# Designing a minibinder for an IS200-like transposase domain

The target is a transposase IS200-like domain-containing protein.

Target sequence: MTRRREFNPDSYYHVIMRGNNRQPIFSTKEDMNELKRAFLYTHKRYPFTILAWCFMTNHYHILIKPKEDSLSKIMSMVNRRYSYSYSKRFNHVGRIYQRRFFAKEIASAHGLLVVSSYIHRNPIQTSTPLVTRLAHYPYSSFPYYWNEDLPAPPFLDRSFLSTLMPFPHEKTNASYCQYCLKYRQKVEEDMKTEELETPEM

Starting binder: MTFLEQLEKLFPDDDFANARVIDLDDDDEDLSEEEIFRAFVRFNPDFVEQFPRAKALVKAYAEKHGITGYEEE

Structure prediction before any mutation:
Amino acid sequence: MTRRREFNPDSYYHVIMRGNNRQPIFSTKEDMNELKRAFLYTHKRYPFTILAWCFMTNHYHILIKPKEDSLSKIMSMVNRRYSYSYSKRFNHVGRIYQRRFFAKEIASAHGLLVVSSYIHRNPIQTSTPLVTRLAHYPYSSFPYYWNEDLPAPPFLDRSFLSTLMPFPHEKTNASYCQYCLKYRQKVEEDMKTEELETPEM
Amino acid sequence: MTFLEQLEKLFPDDDFANARVIDLDDDDEDLSEEEIFRAFVRFNPDFVEQFPRAKALVKAYAEKHGITGYEEE
Repeated sequence: MTRRREFNPDSYYHVIMRGNNRQPIFSTKEDMNELKRAFLYTHKRYPFTILAWCFMTNHYHILIKPKEDSLSKIMSMVNRRYSYSYSKRFNHVGRIYQRRFFAKEIASAHGLLVVSSYIHRNPIQTSTPLVTRLAHYPYSSFPYYWNEDLPAPPFLDRSFLSTLMPFPHEKTNASYCQYCLKYRQKVEEDMKTEELETPEM
Repeated sequence: MTFLEQLEKLFPDDDFANARVIDLDDDDEDLSEEEIFRAFVRFNPDFVEQFPRAKALVKAYAEKHGITGYEEE
């Protein structure tokens, strides 16, 4: 039996990569910059577009359109470049990532808003309120949406998500940022009072 | 109904039915439904903790299918 990993070049994918055996991917702030450099290096070879990312200590999320090339080739090159840099700086032996990554295709405009909001909100997944601090978390794409004067990496498209904002919201990055700060949390709060759906018995 | 299909019903805007687990070293992977469940929990622990409905589904699915040890990470 043969399976082929084929990714639709016109689709966006939510990708998750995690560190191996509770090992952090990033030991220092410079490591997060090294991963960003790995994406820059890879972008020179593969014309992918990223709508959102967030780098956390032991994992990262991206929302990526691979375009012409296989997502697997992009992720392999990024992770090999970062792993090599990490191993050299810390004399690390063995892999720092799990062998696999999680990917899901996002098929709708509304899905892109929801998933990108989830990615951007990742640094506040605890109960500690960090709403104003999301704009100052330097290891995600959110600051570039918040401050359009901040020079963005060439792989970031920070203009597409705002065009997806539904009426009556303005189609601006300011409107998108407010969506990220408020919408997903309110929906989940409302849903906490609903009955839990049960699977068919 | 598969785990990912049940998850999709709870979170229709997240497109979980289209989720895959991909090997960096090999292009092809056959995963059982249990392996897909375990991979989801491994890759999405913060989603599970953030959303009570996701956490409840994870527990209910594991109980129904006799899956243990999925929280050991």

Every structure and outcome here is a computed prediction, not a laboratory measurement.

## Around the binder's strand

Would you expect A19→W to help the binder engage the target?

Prediction: No, it should hinder engagement severely. Binder A19 rests against target F102 just before the strand, and the mutant has no reliable pose. Tryptophan may be too bulky here.

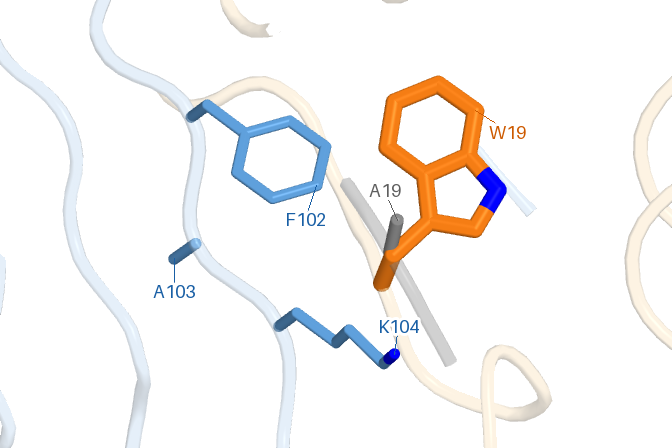
A19→W beside target F102, A103 and K104, with the old side chain gray, the new one orange and target residues blue. Dashes in these pictures mark polar contacts in a single prediction; the description keeps to bonds found in a majority of the models.

Should I22→L + R42→K bind better or worse than the best design so far, still the start?

Prediction: Far worse. Binder I22 touches target F7 and F101, while binder R42 meets target R18 and Q98. Both swaps are conservative, yet the complex becomes uncertain, and either could be responsible.

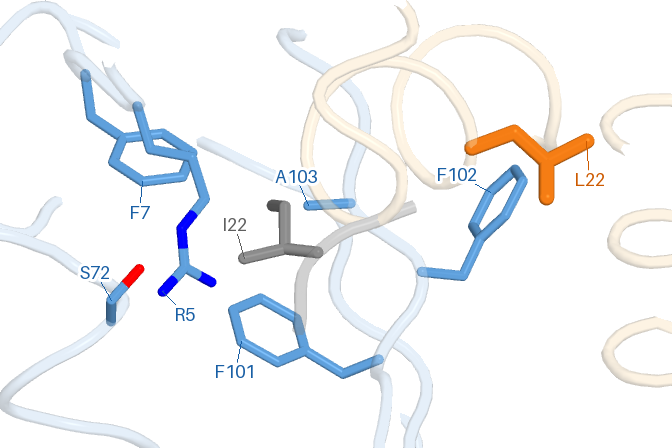
I22→L, overlaid on the earlier pose, near target F7 and F101.

How would R20→G change engagement?

Prediction: It weakens sharply. Binder R20 lies against target F7 and pairs backbones with target A103. Glycine removes the side chain and probably loosens the strand, which could explain why no clear pose emerges.

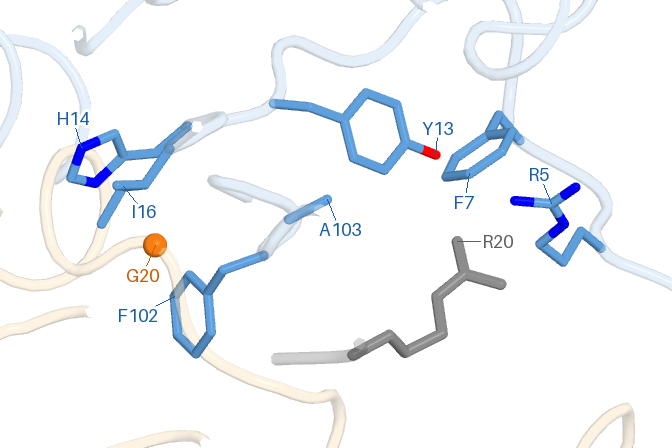
R20→G, overlaid on the earlier pose, near target F7 and A103.

What is the expected affinity change for I22→M + F51→H?

Prediction: A large decrease. Flexible methionine replaces the branched side chain against target F7 and F101, and polar histidine replaces the ring against target Y118. Either might account for the poorly defined complex.

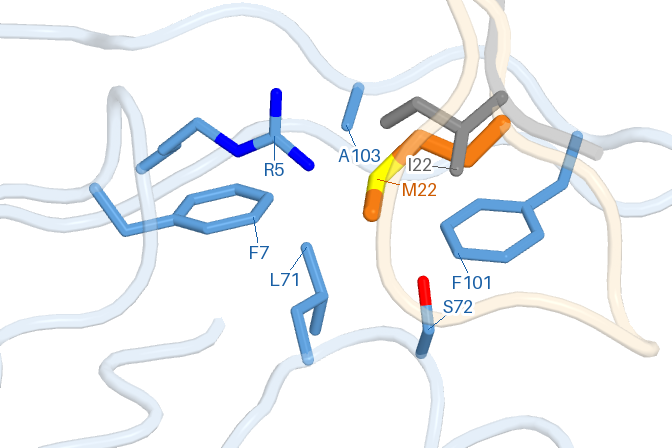
I22→M beside target F7, S72 and F101.

## The binder's helices and loops

Should Q6→D + F43→H bind worse than the best design so far?

Prediction: Yes, far worse. Binder Q6 has no consistent partner, but binder F43 nestles among target I16, R18, R100, F101 and F102. Disturbing that packing is the likelier, though unproven, reason the mutant finds no dependable position.

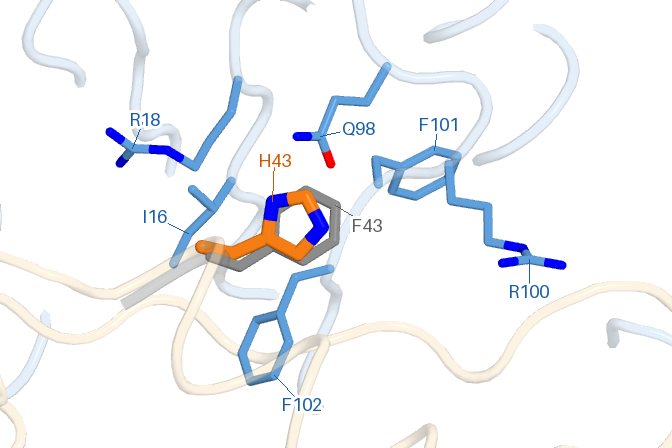
F43→H, overlaid on the earlier pose, among target I16, R18 and F102.

Would you expect D15→E + F43→Y to help?

Prediction: No, it should hurt badly. Glutamate lengthens a side chain touching target I106, and tyrosine adds a hydroxyl in the crowded site by target I16 and F102. The pose is unresolved, perhaps because one addition lacks room.

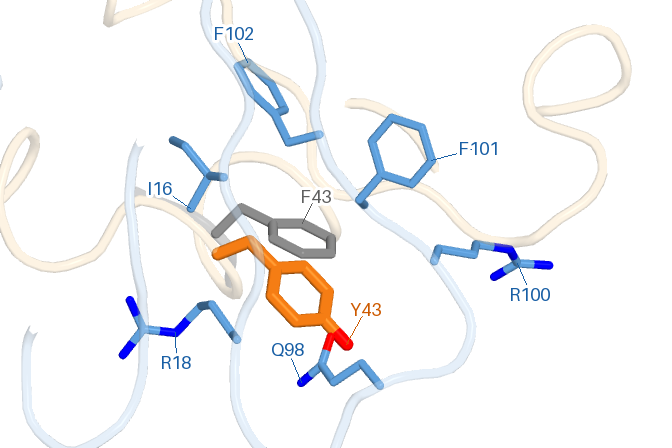
F43→Y, overlaid on the earlier pose, among target I16, R100 and F102.

Is D27→A + E73→Q likely to bind better or worse?

Prediction: Much worse. Binder D27 has no lasting target contact, and binder E73 makes a backbone hydrogen bond with target R22. Both mutations remove negative charge, but these contacts do not explain losing a convincing pose.

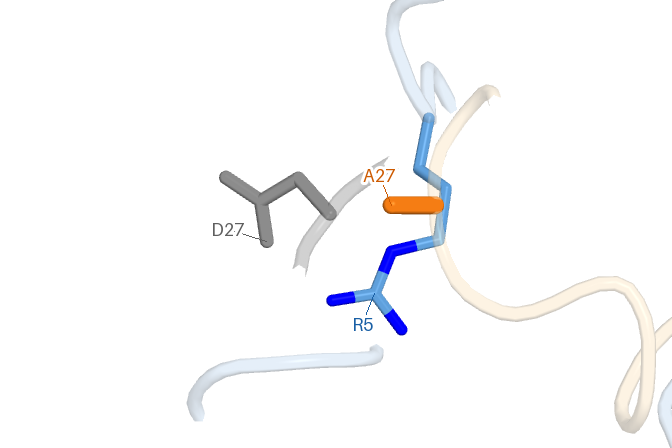
D27→A, overlaid on the earlier pose, near target R5.

How would D15→I affect engagement?

Prediction: It weakens greatly. Binder D15 touches target I106 and hydrogen-bonds to the backbone of target A107. Isoleucine's side chain cannot make that bond and may crowd the loop; the binder's placement becomes doubtful.

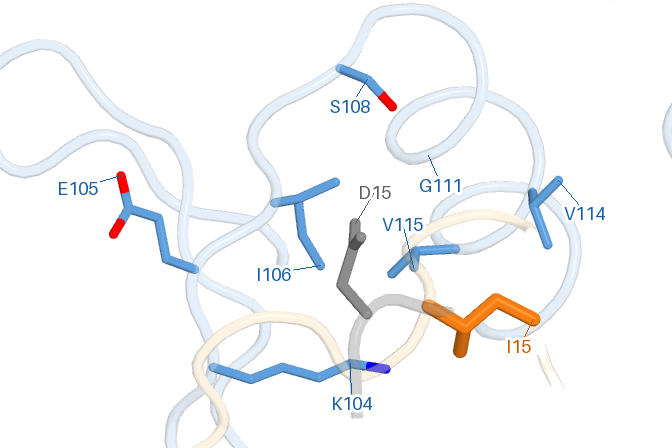
D15→I beside target I106, G111 and V114.

What affinity change is expected from F47→Y + E73→D?

Prediction: A steep drop. Binder F47, against target Y118, gains a hydroxyl, while binder E73, by target R22, gets shorter. With no trustworthy pose to inspect, the cause stays open.

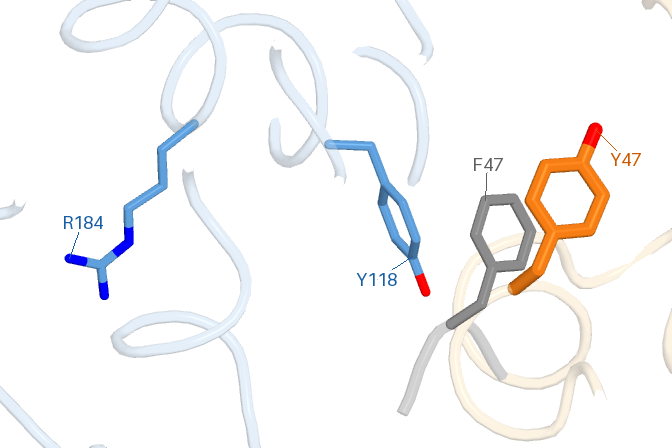
F47→Y beside target Y118 and R184.

Should we expect weaker binding from D15→V + D28→W?

Prediction: Yes, much weaker. Valine gives up the hydrogen bond to target A107, and tryptophan puts bulk where an acid met target R3. Either could leave the binder without a settled position.

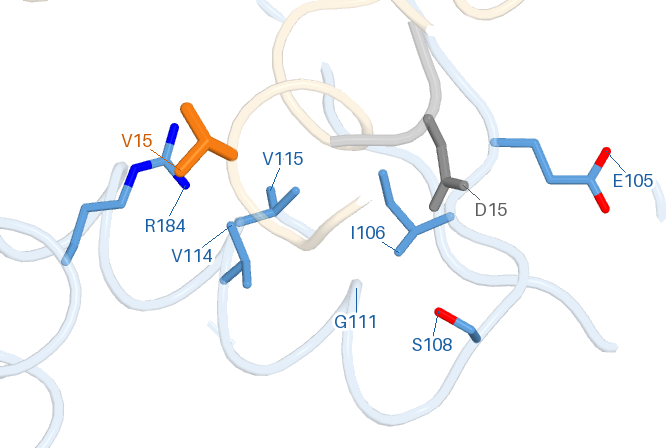
D15→V, overlaid on the earlier pose, near target I106 and V114.

Would you expect D15→Y + D23→Y to aid engagement?

Prediction: No, it should be a major hindrance. One ring arrives beside target I106, and the other removes binder D23's salt bridge to target R99. Crowding or lost charge pairing may explain the uncertain complex.

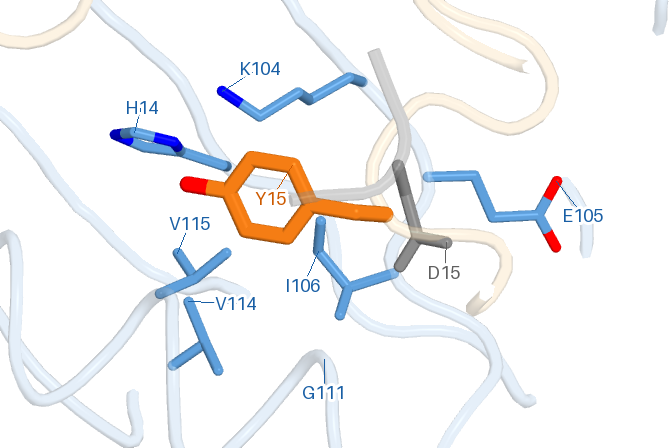
D15→Y beside target K104, I106 and V115.

Should L24→V + D46→H bind better or worse?

Prediction: Far worse. Binder L24 reaches target M17, M75, R99 and F101, and binder D46 hydrogen-bonds to target H59. Valine may fall short, or histidine may spoil that bond. No credible pose results, and the start remains the best design so far.

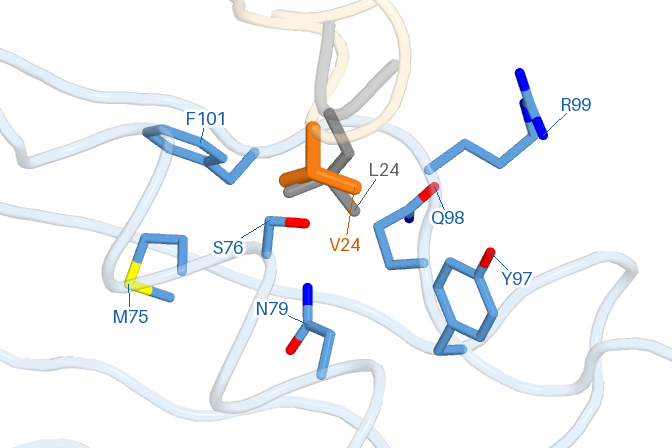
L24→V beside target M75, R99 and F101.

## The strand and the loop leading into it

How would L10→H + I22→V change engagement?

Prediction: It strengthens, and both mutations carry forward. Binder position 10 has no regular contact before or after. Binder V22 still touches target F7 and F101 and pairs backbones with the latter. Elsewhere, binder N18, N44 and E49 gain contacts with target E105, F102 and T126, respectively, while binder D26 loses its salt bridge to target R99. Compact, strand-friendly valine may seat better than the larger residues tried here, though its effect is not isolated.

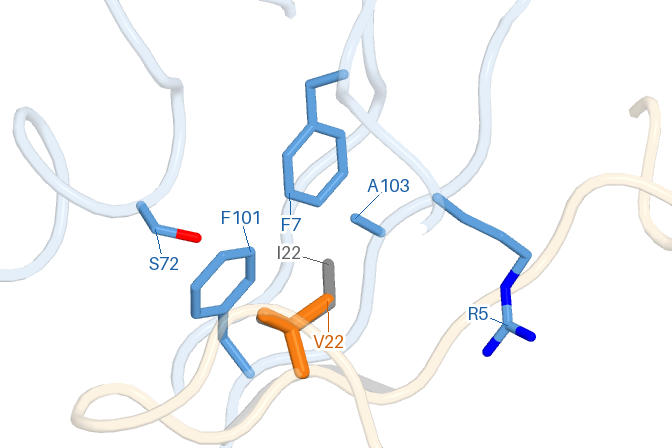
I22→V beside target F7, F101 and A103.

What is the expected affinity change for D15→G?

Prediction: An increase, so the mutation stays. Glycine loses the hydrogen bond to target A107 and only grazes target K104, E105 and I106; binder N44 and P52 also lose contacts. Since every mutant with a larger residue here fares poorly, the loop may benefit from space or backbone freedom.

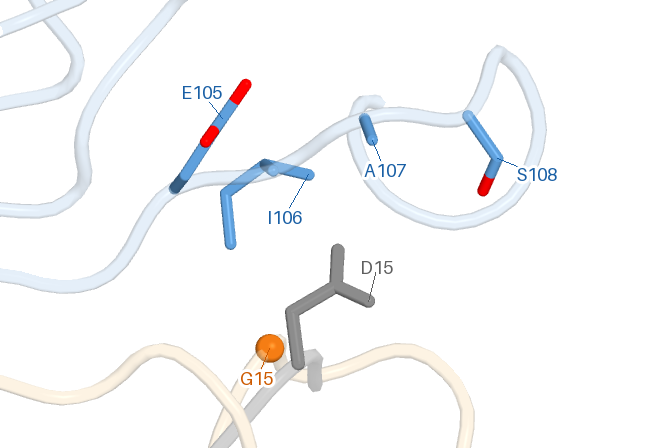
D15→G beside target E105, I106 and A107.

Should V21→E bind worse than the best design so far?

Prediction: Yes, far worse, so valine stays. Both side chains lie against target R100. Binder D23 gains a salt bridge to that arginine, while binder Q50 loses contact with target Y118. These shifts hardly explain so large a drop, though glutamate does favor strands less than valine.

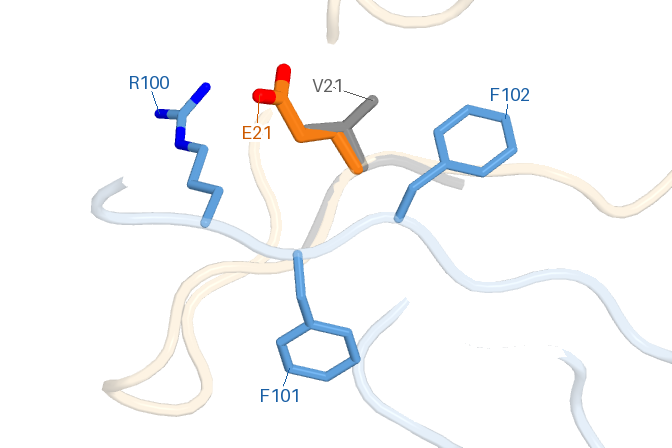
V21→E beside target R100, F101 and F102.

## The target's helices and loops

Would you expect H10→L + D14→F to help?

Prediction: Yes, and both are kept. Binder position 10 returns to leucine, still without a steady partner. Binder position 14 retains its backbone hydrogen bond with target K104 and trades a salt bridge to target R184 for packing against target V114, V115 and Y118. Binder V21, D25 and D28 also gain contacts. Covering that hydrophobic patch plausibly helps, but leucine may also stabilize the binder's helix.

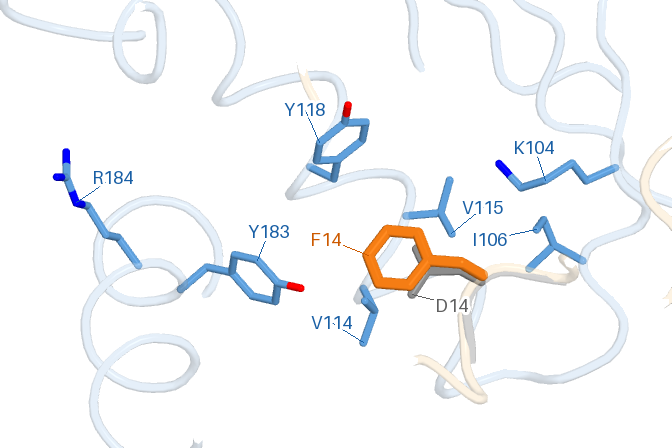
D14→F beside target V114, V115, Y118 and R184.

Is F14→E likely to bind better or worse?

Prediction: About the same, and phenylalanine stays. Glutamate keeps the contacts with target K104, V114 and V115 but misses Y118. Binder D13 and A19 lose contacts, while binder D23 gains a salt bridge to target R99. The aromatic ring appears dispensable, so reaching the valines may be enough.

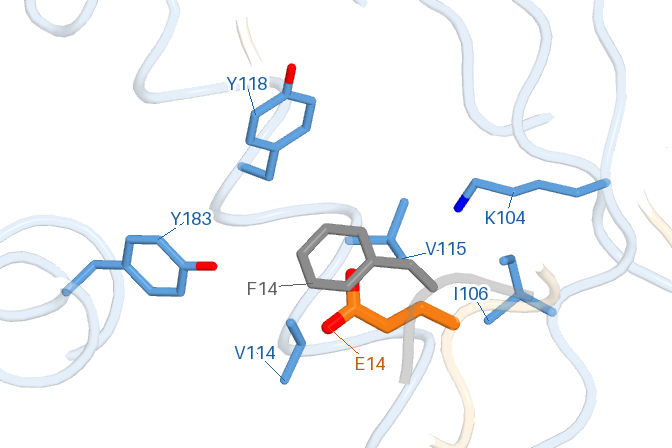
F14→E beside target K104, V114, V115 and Y118.

How would P45→R + E73→Q alter engagement?

Prediction: Hardly at all, and neither is kept. Binder P45 only brushes target R18, and its replacement sits near the like-charged target R22. Binder position 73 makes glancing contact either way. Binder R53 gains packing with target M191, perhaps offsetting binder D28's lost salt bridge to target R5.

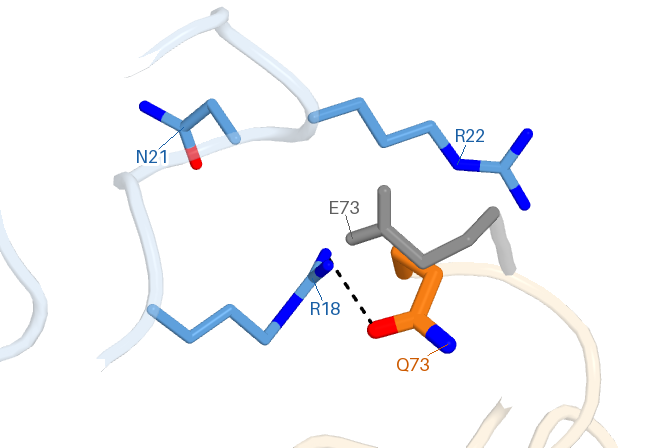
E73→Q beside target R18, N21 and R22.

## The whole interface

The best design overall carries D14→F + D15→G + I22→V. It is predicted to bind far better than the start, with a confidently modelled interface.

Final binder: MTFLEQLEKLFPDFGFANARVVDLDDDDEDLSEEEIFRAFVRFNPDFVEQFPRAKALVKAYAEKHGITGYEEE

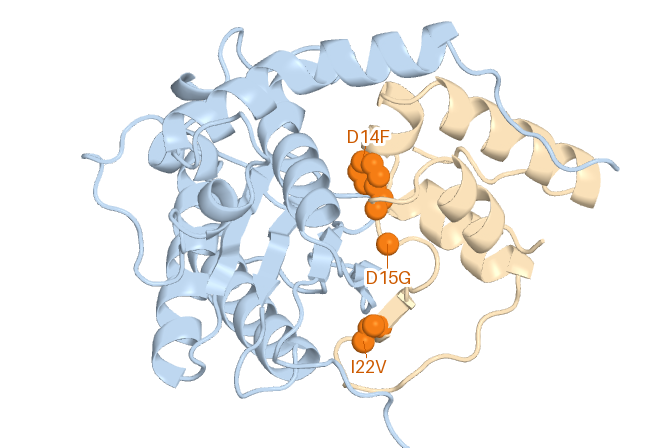
The final complex, with the target pale blue, the binder pale orange and side chains that differ from the start as orange spheres.

What does this target want? The predictions favor a binder whose residues 20 to 24 pair backbones with target A103, F101 and R99. On the binder, that goes with a small alanine at 19, arginine at 20, valines at 21 and 22, and leucine at 24 reaching target M17 and M75. The preceding loop does best with glycine at 15 and a side chain at 14, phenylalanine or glutamate, that reaches target V114 and V115.

The favored design also keeps binder F43 among target I16, F101 and F102, and binder F47 and F51 against target Y118. Acidic binder residues D25, D26, D28 and E29 pair with target arginines, and binder D46 hydrogen-bonds to target H59 and H61. Support for these, as for binder L24, comes only from modelled contacts or paired mutations.

The clearest things to avoid in the binder are isoleucine at 15, tryptophan at 19, glycine at 20 and glutamate at 21, each predicted to weaken binding greatly on its own.